Engineer: The target is a DNA-binding NtrC family response regulator from Pseudomonadaceae: MNQASSPLGSYRPLLLLVEDEPLLRELATEALEALVDLQVIAVSTADAALNYLEQNGARIDVLFTDVRMPGRLDGEALAQLVAQRWPHIPVILTSGDRLAVPRGAGRTRFMPKPWHIDDMANCVNEALGQSRVA

The starting nanobody, numbered sequentially along its chain, is: QVQLAESGGGLVQPGGSLRLSCSASGGTSDLLYNGWYRQAPGKQRELVASISVFKGGKTNYADSVKGRFTISRDNVEKRVYLEMNNLKPEDTAVYYCNARDLSSEYWGQGTQVTVSS

Backbone model:
Amino acid sequence: MNQASSPLGSYRPLLLLVEDEPLLRELATEALEALVDLQVIAVSTADAALNYLEQNGARIDVLFTDVRMPGRLDGEALAQLVAQRWPHIPVILTSGDRLAVPRGAGRTRFMPKPWHIDDMANCVNEALGQSRVA
Amino acid sequence: QVQLAESGGGLVQPGGSLRLSCSASGGTSDLLYNGWYRQAPGKQRELVASISVFKGGKTNYADSVKGRFTISRDNVEKRVYLEMNNLKPEDTAVYYCNARDLSSEYWGQGTQVTVSS
């Protein structure tokens, strides 16, 4: 079924990006903002992302996270917490390793590395509900 | 896989100029960033200049080279250049070409620049 879309008007979707490497965080932010009409909030750890979600989770339209990161949480654990506590937020997990994402989650998807920037943009657009794929 | 090759290094007098070139081959369509780094003996490698594909080719420079060095990219020839003017002995180092996509980082083997009277 279609997800609730953003209200009509000047609304821009908000993407929470979790990437620990500063240069890659900057490049991914720039790529996403250039290829998709959205705003990026970027943090360096899953722990920082969780803190942001505690205060702002209702405003987040998509979470994009690498799986492997330093800190108490990794991206897979973050994705599971988000599926439970903020089920409205689709999650894109990315990793160089293959992962098993529970099929029943519905709103979590896996985008394996390496990927082209067009694949990233398509994945984000699909997560935002701009295609007929869930 | 992406391969990088530097050229244009050499010996030059203080106040002189050099132009470094970096060519890229092997699946370069997703490169989003090019950088020049340098490493002097006994020192850590440092960023000299960088250019990304976004925002019309956003550039960044180390404070020590600002106003003297210029990075540019030729998308047709798949080359990145570093124009180095008003060279100083402190610029003596091995200069490395760097490139990145969102998954990987690539390095050239380096080219020696020596600024000496």

Analyst: All structures and outcomes here are computed, and none has been checked by experiment.

Engineer: The binder's Leu102, in CDR3, rests against the target's Leu27, Ala28, Trp115 and Met120. Is Leu102Asn expected to keep, gain or lose binding?

Analyst: It is predicted to lose a great deal. No reliable pose emerges, probably because a small polar amide suits this greasy patch poorly.

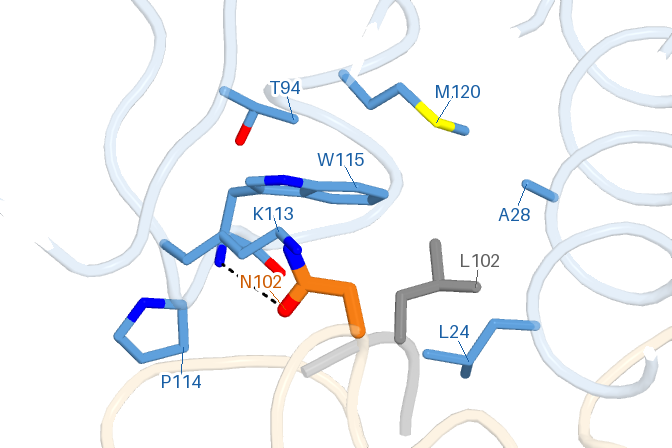
Leu102Asn near the target's Ala28, Trp115 and Met120, with the old side chain gray, the new one orange and target residues blue. In every panel, a dashed line is a polar contact in that particular model; the text counts only contacts that most of the models share.

Engineer: In which direction does Asp30Tyr/Ser52Gly/Arg100His push binding? The binder's Asp30 hydrogen-bonds to the target's His116, Ser52 grazes the target's Leu27 and Glu30, and Arg100 forms a salt bridge with Glu21 while touching Leu23.

Analyst: Downward, in the prediction. The binding mode becomes uncertain. Losing polar pairings may matter, but no single substitution can be blamed.

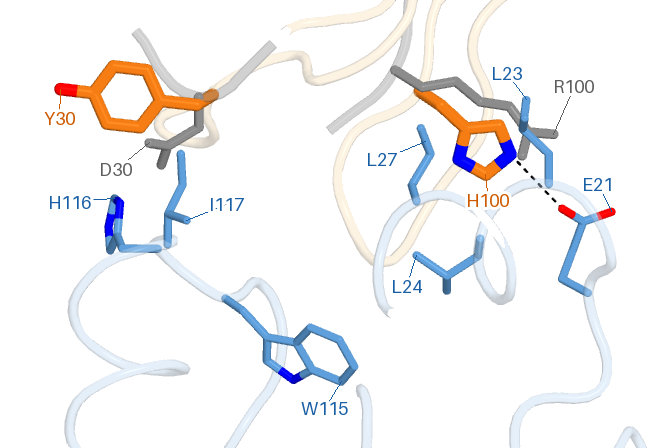
Arg100His and Asp30Tyr, with the target's Glu21, Leu23 and His116.

Engineer: What's the verdict on Arg100Trp alone, replacing that partner of the target's Glu21 and Leu23?

Analyst: Neutral, with predicted binding about the same. Tryptophan lies against the target's Glu21, Leu23 and Leu27, while the binder's Asp30 loses its hydrogen bond to His116. The broad ring may compensate for the missing salt bridge. Arginine stays.

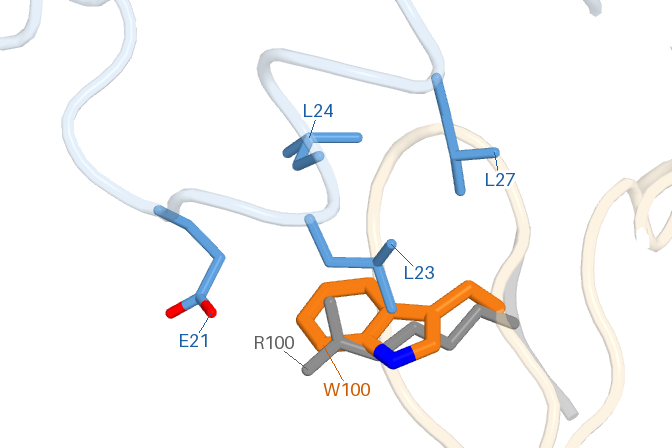
Arg100Trp beside the target's Glu21, Leu23 and Leu27.

Engineer: Is binding enhanced by Arg100Tyr, another aromatic in place of that salt bridge?

Analyst: No, it is predicted to diminish, and the nanobody has no dependable placement. Perhaps tyrosine offers neither arginine's charge nor enough of tryptophan's surface.

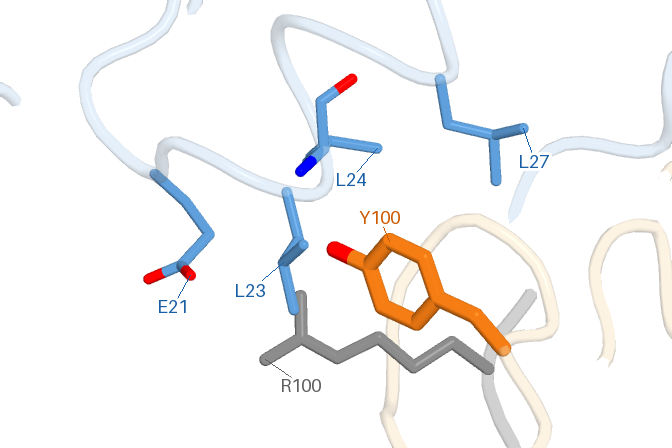
Arg100Tyr with the target's Glu21, Leu23 and Leu27.

Engineer: Should I expect Asp30Glu/Phe54Gly/Arg100Leu to boost binding? Besides the binder's contacts with His116 and Glu21, this involves Phe54 in CDR2, which covers the target's Glu30, Ala31 and Ala34.

Analyst: No, expect a steep decline, with no trustworthy pose. Glycine removes a ring from the target's helix and leucine cannot form a salt bridge, though the individual effects are inseparable.

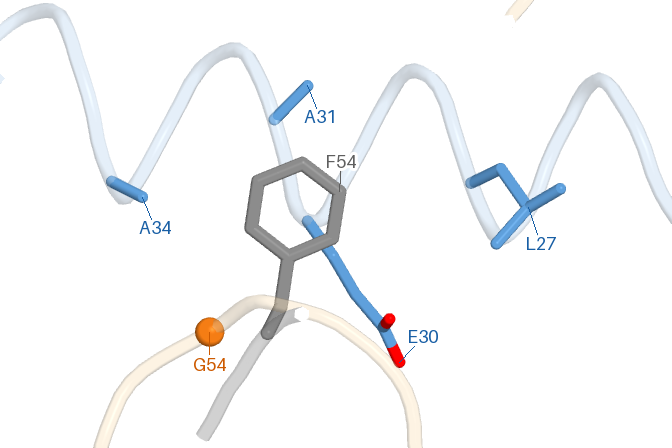
Phe54Gly opposite the target's Glu30, Ala31 and Ala34.

Engineer: The binder's Asp101, in CDR3, only brushes the target's Leu24. What's your best estimate of whether Asp101Asn strengthens, weakens or preserves binding?

Analyst: It strengthens it, by this estimate, and becomes the baseline. Asparagine still just brushes Leu24, and the binder's Phe54 loses touch with Ala34, so contacts don't explain the gain. Removing a negative charge near an acidic target may help.

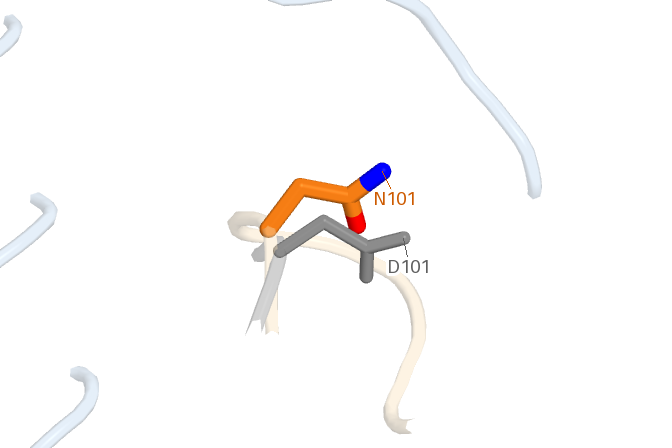
Asp101Asn, with no target residue close enough to draw.

Engineer: The binder's Ser52, in CDR2, now just skims the target's Leu27. Is Ser52His expected to keep, gain or lose binding?

Analyst: It is likely to gain, and joins Asn101 in the baseline. Histidine meets the target's Glu26, Leu27 and Glu30, hydrogen-bonding to Glu30. The binder's Leu32 reaches Ala31 and Phe54 reaches Ala34 and Leu35, although CDR3 gives up contacts with Lys113, Met120 and the Trp115 backbone. A polar ring plausibly fills space that serine leaves empty.

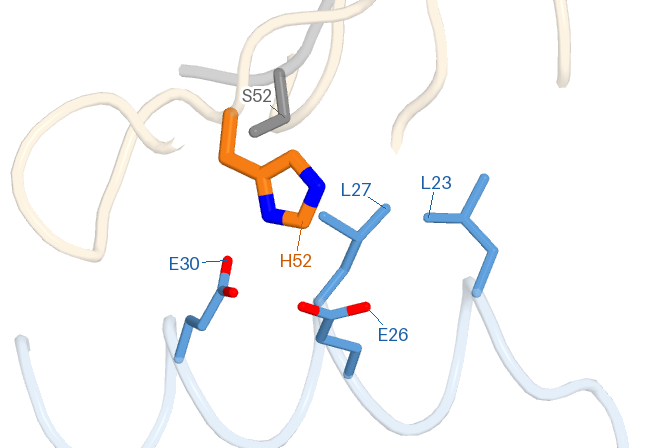
Ser52His beside the target's Glu26, Leu27 and Glu30.

Engineer: In which direction does Leu102Tyr push binding? The leucine currently touches the target's Leu27, Ala28 and Trp115.

Analyst: Nowhere much, as modelled, so leucine stays. Tyrosine hydrogen-bonds to the target's Glu19 and contacts Ala28, Lys113 and Trp115, but leaves Leu27, and the binder's Leu32 loses Ala31. Unlike asparagine, it retains hydrophobic bulk, which may be why it is tolerated.

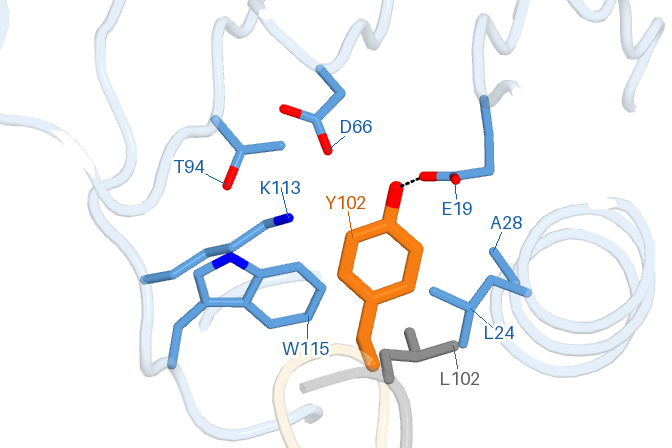
Leu102Tyr among the target's Glu19, Ala28, Lys113 and Trp115.

Engineer: The binder's Lys58, in CDR2, forms a salt bridge with the target's Glu26. What's the verdict on Lys58Arg?

Analyst: Neutral in the prediction, and lysine remains. Arginine pairs with the target's Glu26 and Glu30, while the binder's His52 loses contact with Glu26. Either positive side chain seems to serve.

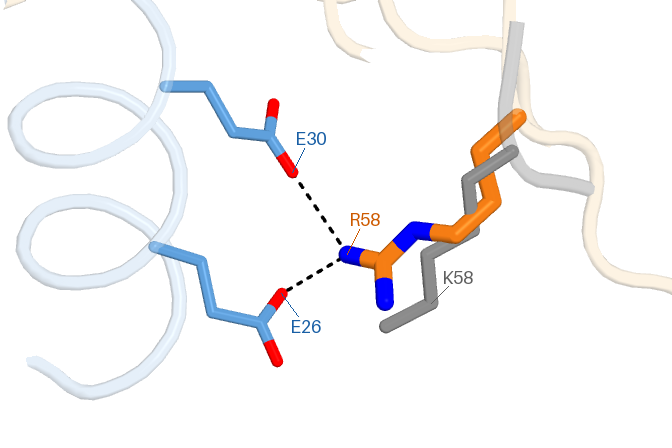
Lys58Arg facing the target's Glu26 and Glu30.

Engineer: Is binding enhanced by Asn101Arg, where the asparagine makes only glancing contact with the target's Leu24?

Analyst: No, computed binding is diminished. Arginine also merely grazes Leu24. The binder's Leu102 regains Met120 while Phe54 loses Leu35, which leaves the cause unclear. Making this position more positive is apparently not enough, and a compact neutral residue may fit better.

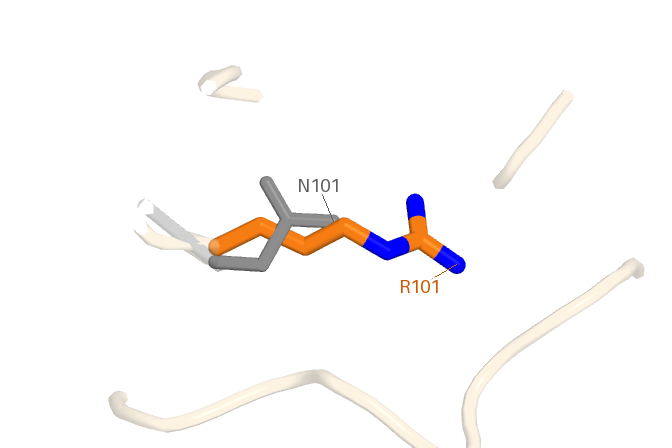
Asn101Arg, with no target residue near enough to show.

Engineer: Should I expect a boost from Tyr33Gly/Arg100Gly/Leu102Asn? The binder's Tyr33, in CDR1, lies against the target's Leu23 and Leu27. Arg100 engages Glu21, Leu23 and Leu24, and Leu102 meets Leu27, Ala28 and Trp115.

Analyst: No, expect a large decline. The pose shifts, the glycines scarcely reach the target, and Asn102 sits against Leu24 and Lys113. The binder's Tyr37 picks up hydrogen bonds to Glu21 and the Leu23 backbone, but Lys58 loses its salt bridge, and Leu32 and Phe54 shed contacts. Stripping so much cover from the target's leucines probably unseats the nanobody.

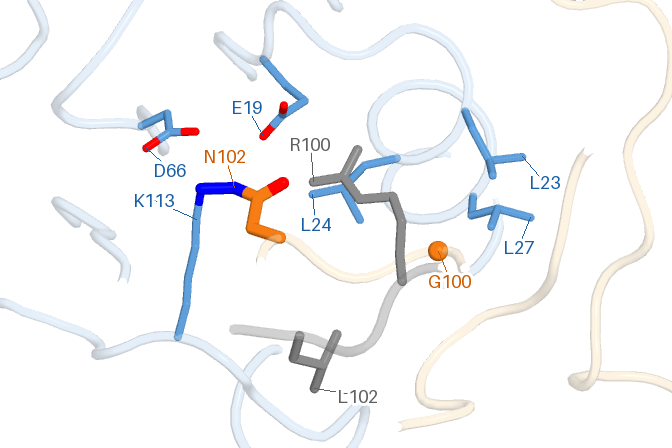
Leu102Asn and Arg100Gly near the target's Leu23, Leu24 and Lys113, with the old binder laid onto the new pose.

Engineer: The binder's Gly56, in CDR2, has no consistent target contact. Would you estimate that Gly56Pro strengthens, weakens or preserves binding?

Analyst: It preserves it, by this estimate, and the baseline is unchanged. Proline makes no lasting contact either, though the binder's Lys58 adds a salt bridge to the target's Glu30. The loop seems to tolerate a stiffer residue.

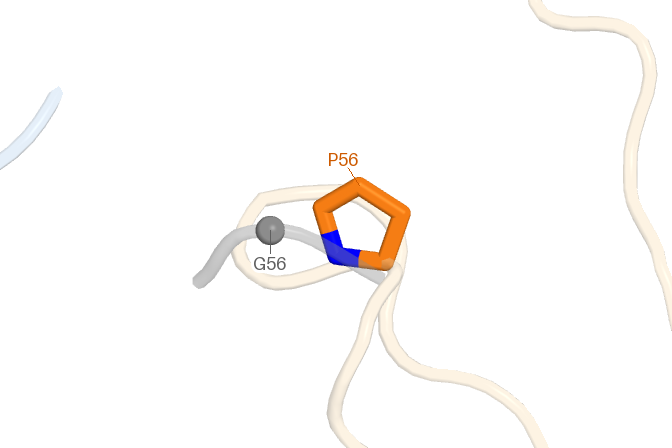
Gly56Pro, with no target residue within drawing range.

Engineer: Is Leu32Ala/Tyr33Leu/Phe54His expected to keep, gain or lose binding? The binder's Leu32 touches the target's Leu27, Ala31 and Ile117, Tyr33 covers Leu23 and Leu27, and Phe54 spans Glu30, Ala31, Ala34 and Leu35.

Analyst: It is likely to lose heavily, and no convincing arrangement appears. Each replacement is smaller or more polar, so together they probably erode the hydrophobic contact surface.

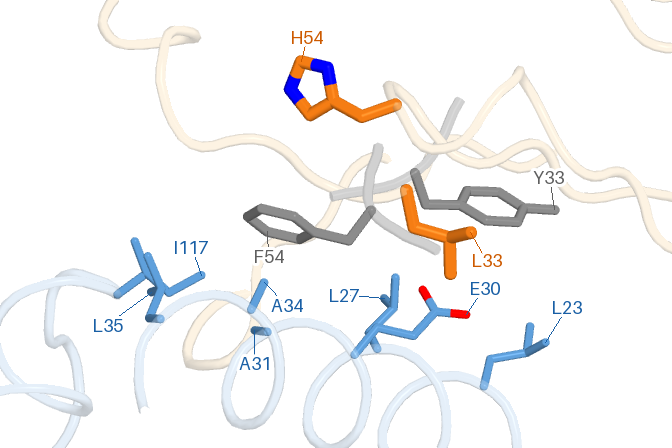
Tyr33Leu and Phe54His with the target's Leu23, Leu27, Ala31, Ala34 and Leu35.

Engineer: In which direction does Gly56Pro/Asn101Thr/Leu102Tyr push binding? The binder's Gly56 has no regular partner, Asn101 skims the target's Leu24, and Leu102 contacts Leu27, Ala28 and Trp115.

Analyst: Upward, as predicted, and all of these enter the baseline. Pro56 stays clear of the target, Thr101 skims Leu24, and Tyr102 again hydrogen-bonds to Glu19 amid Ala28, Lys113 and Trp115. The binder's Asp30 loses packing against Ile117, and Leu32 against Ala31. Proline and tyrosine are each neutral alone, so threonine or the combination may be responsible, but threonine is never tried separately.

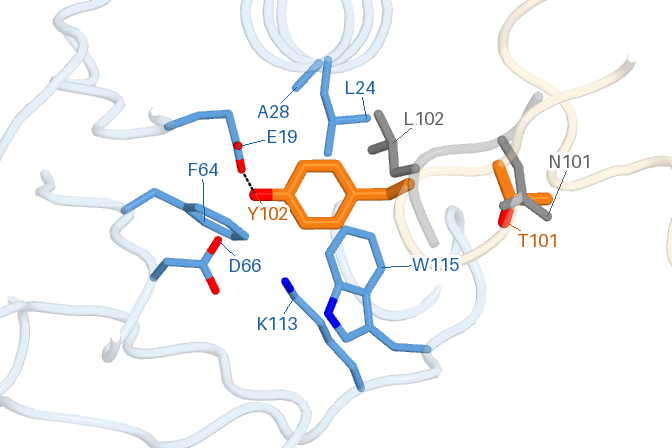
Leu102Tyr and Asn101Thr with the target's Glu19, Leu24, Lys113 and Trp115.

Engineer: The binder's Asp30, in CDR1, hydrogen-bonds to the target's His116 and the Ile117 backbone. What's the verdict on Asp30Thr?

Analyst: Unfavourable, with weaker predicted binding, so aspartate stays. Threonine touches the target's Ile117 and hydrogen-bonds to Asp118 instead. The binder's Leu32 gains Ile117 and Ser103 bonds to the Trp115 backbone, while Tyr102 loses Lys113. The new contacts apparently cannot replace the carboxylate's hold on this loop.

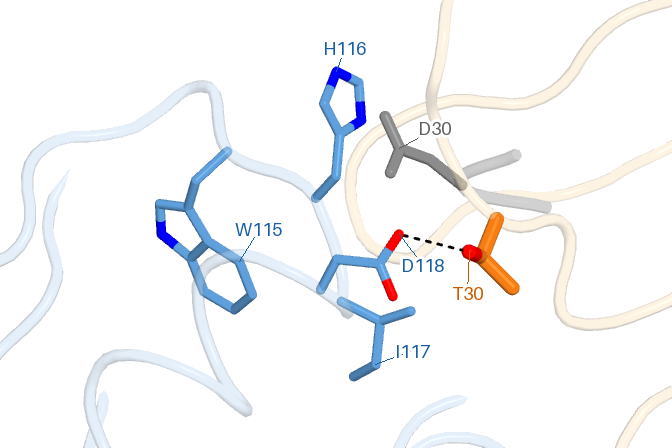
Asp30Thr beside the target's His116, Ile117 and Asp118.

Engineer: Is binding enhanced by Tyr33Phe, at the binder's contact with the target's Leu23 and Leu27?

Analyst: No, it is essentially unaltered in the model, and tyrosine stays. Phenylalanine covers the same leucines, suggesting the hydroxyl is dispensable.

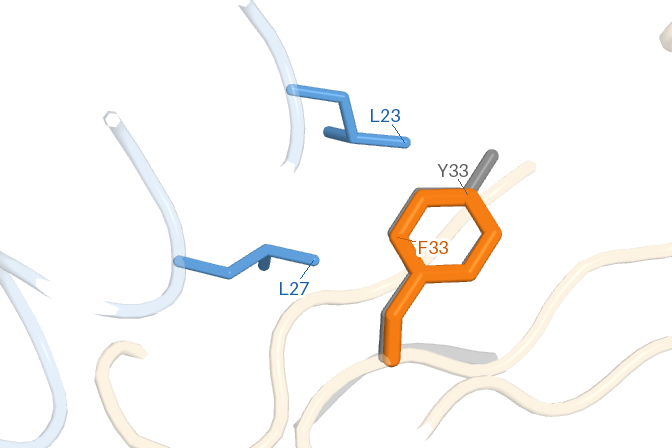
Tyr33Phe against the target's Leu23 and Leu27.

Engineer: Which design is best overall?

Analyst: The one carrying Ser52His/Gly56Pro/Asp101Thr/Leu102Tyr, with a confidently modelled interface and far better predicted binding than the start: QVQLAESGGGLVQPGGSLRLSCSASGGTSDLLYNGWYRQAPGKQRELVASIHVFKPGKTNYADSVKGRFTISRDNVEKRVYLEMNNLKPEDTAVYYCNARTYSSEYWGQGTQVTVSS

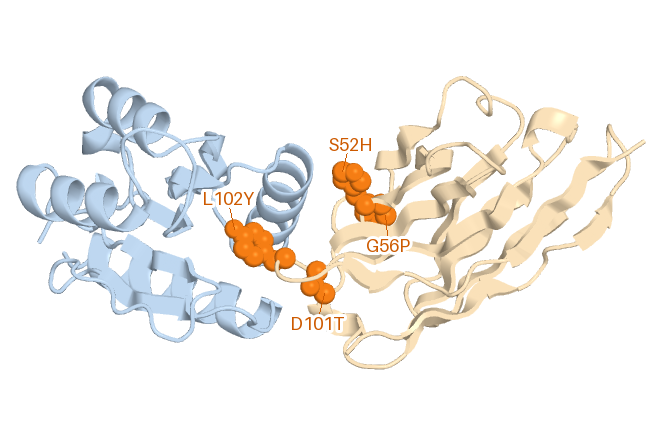
The whole final complex, with the target pale blue, the binder pale orange and side chains that differ from the start as orange spheres.

Engineer: What does this target want from a binder?

Analyst: The predictions favor hydrophobic cover along the target's helix from Leu23 to Leu35, supplied by the binder's Leu32, Phe54 and an aromatic ring at 33. Binder position 102 suits leucine or tyrosine, reaching Ala28 and Trp115.

Around that core, they favor partners for the target's glutamates: His52 for Glu30, lysine or arginine at 58 for Glu26 and Glu30, and Arg100 for Glu21, although tryptophan does about as well there. The binder's Asp30 holds the His116 loop, and position 101 does best with a compact, uncharged polar residue.

They disfavor asparagine at 102, tyrosine at 100, threonine at 30, aspartate or arginine at 101, and shrinking several of the large contact residues together.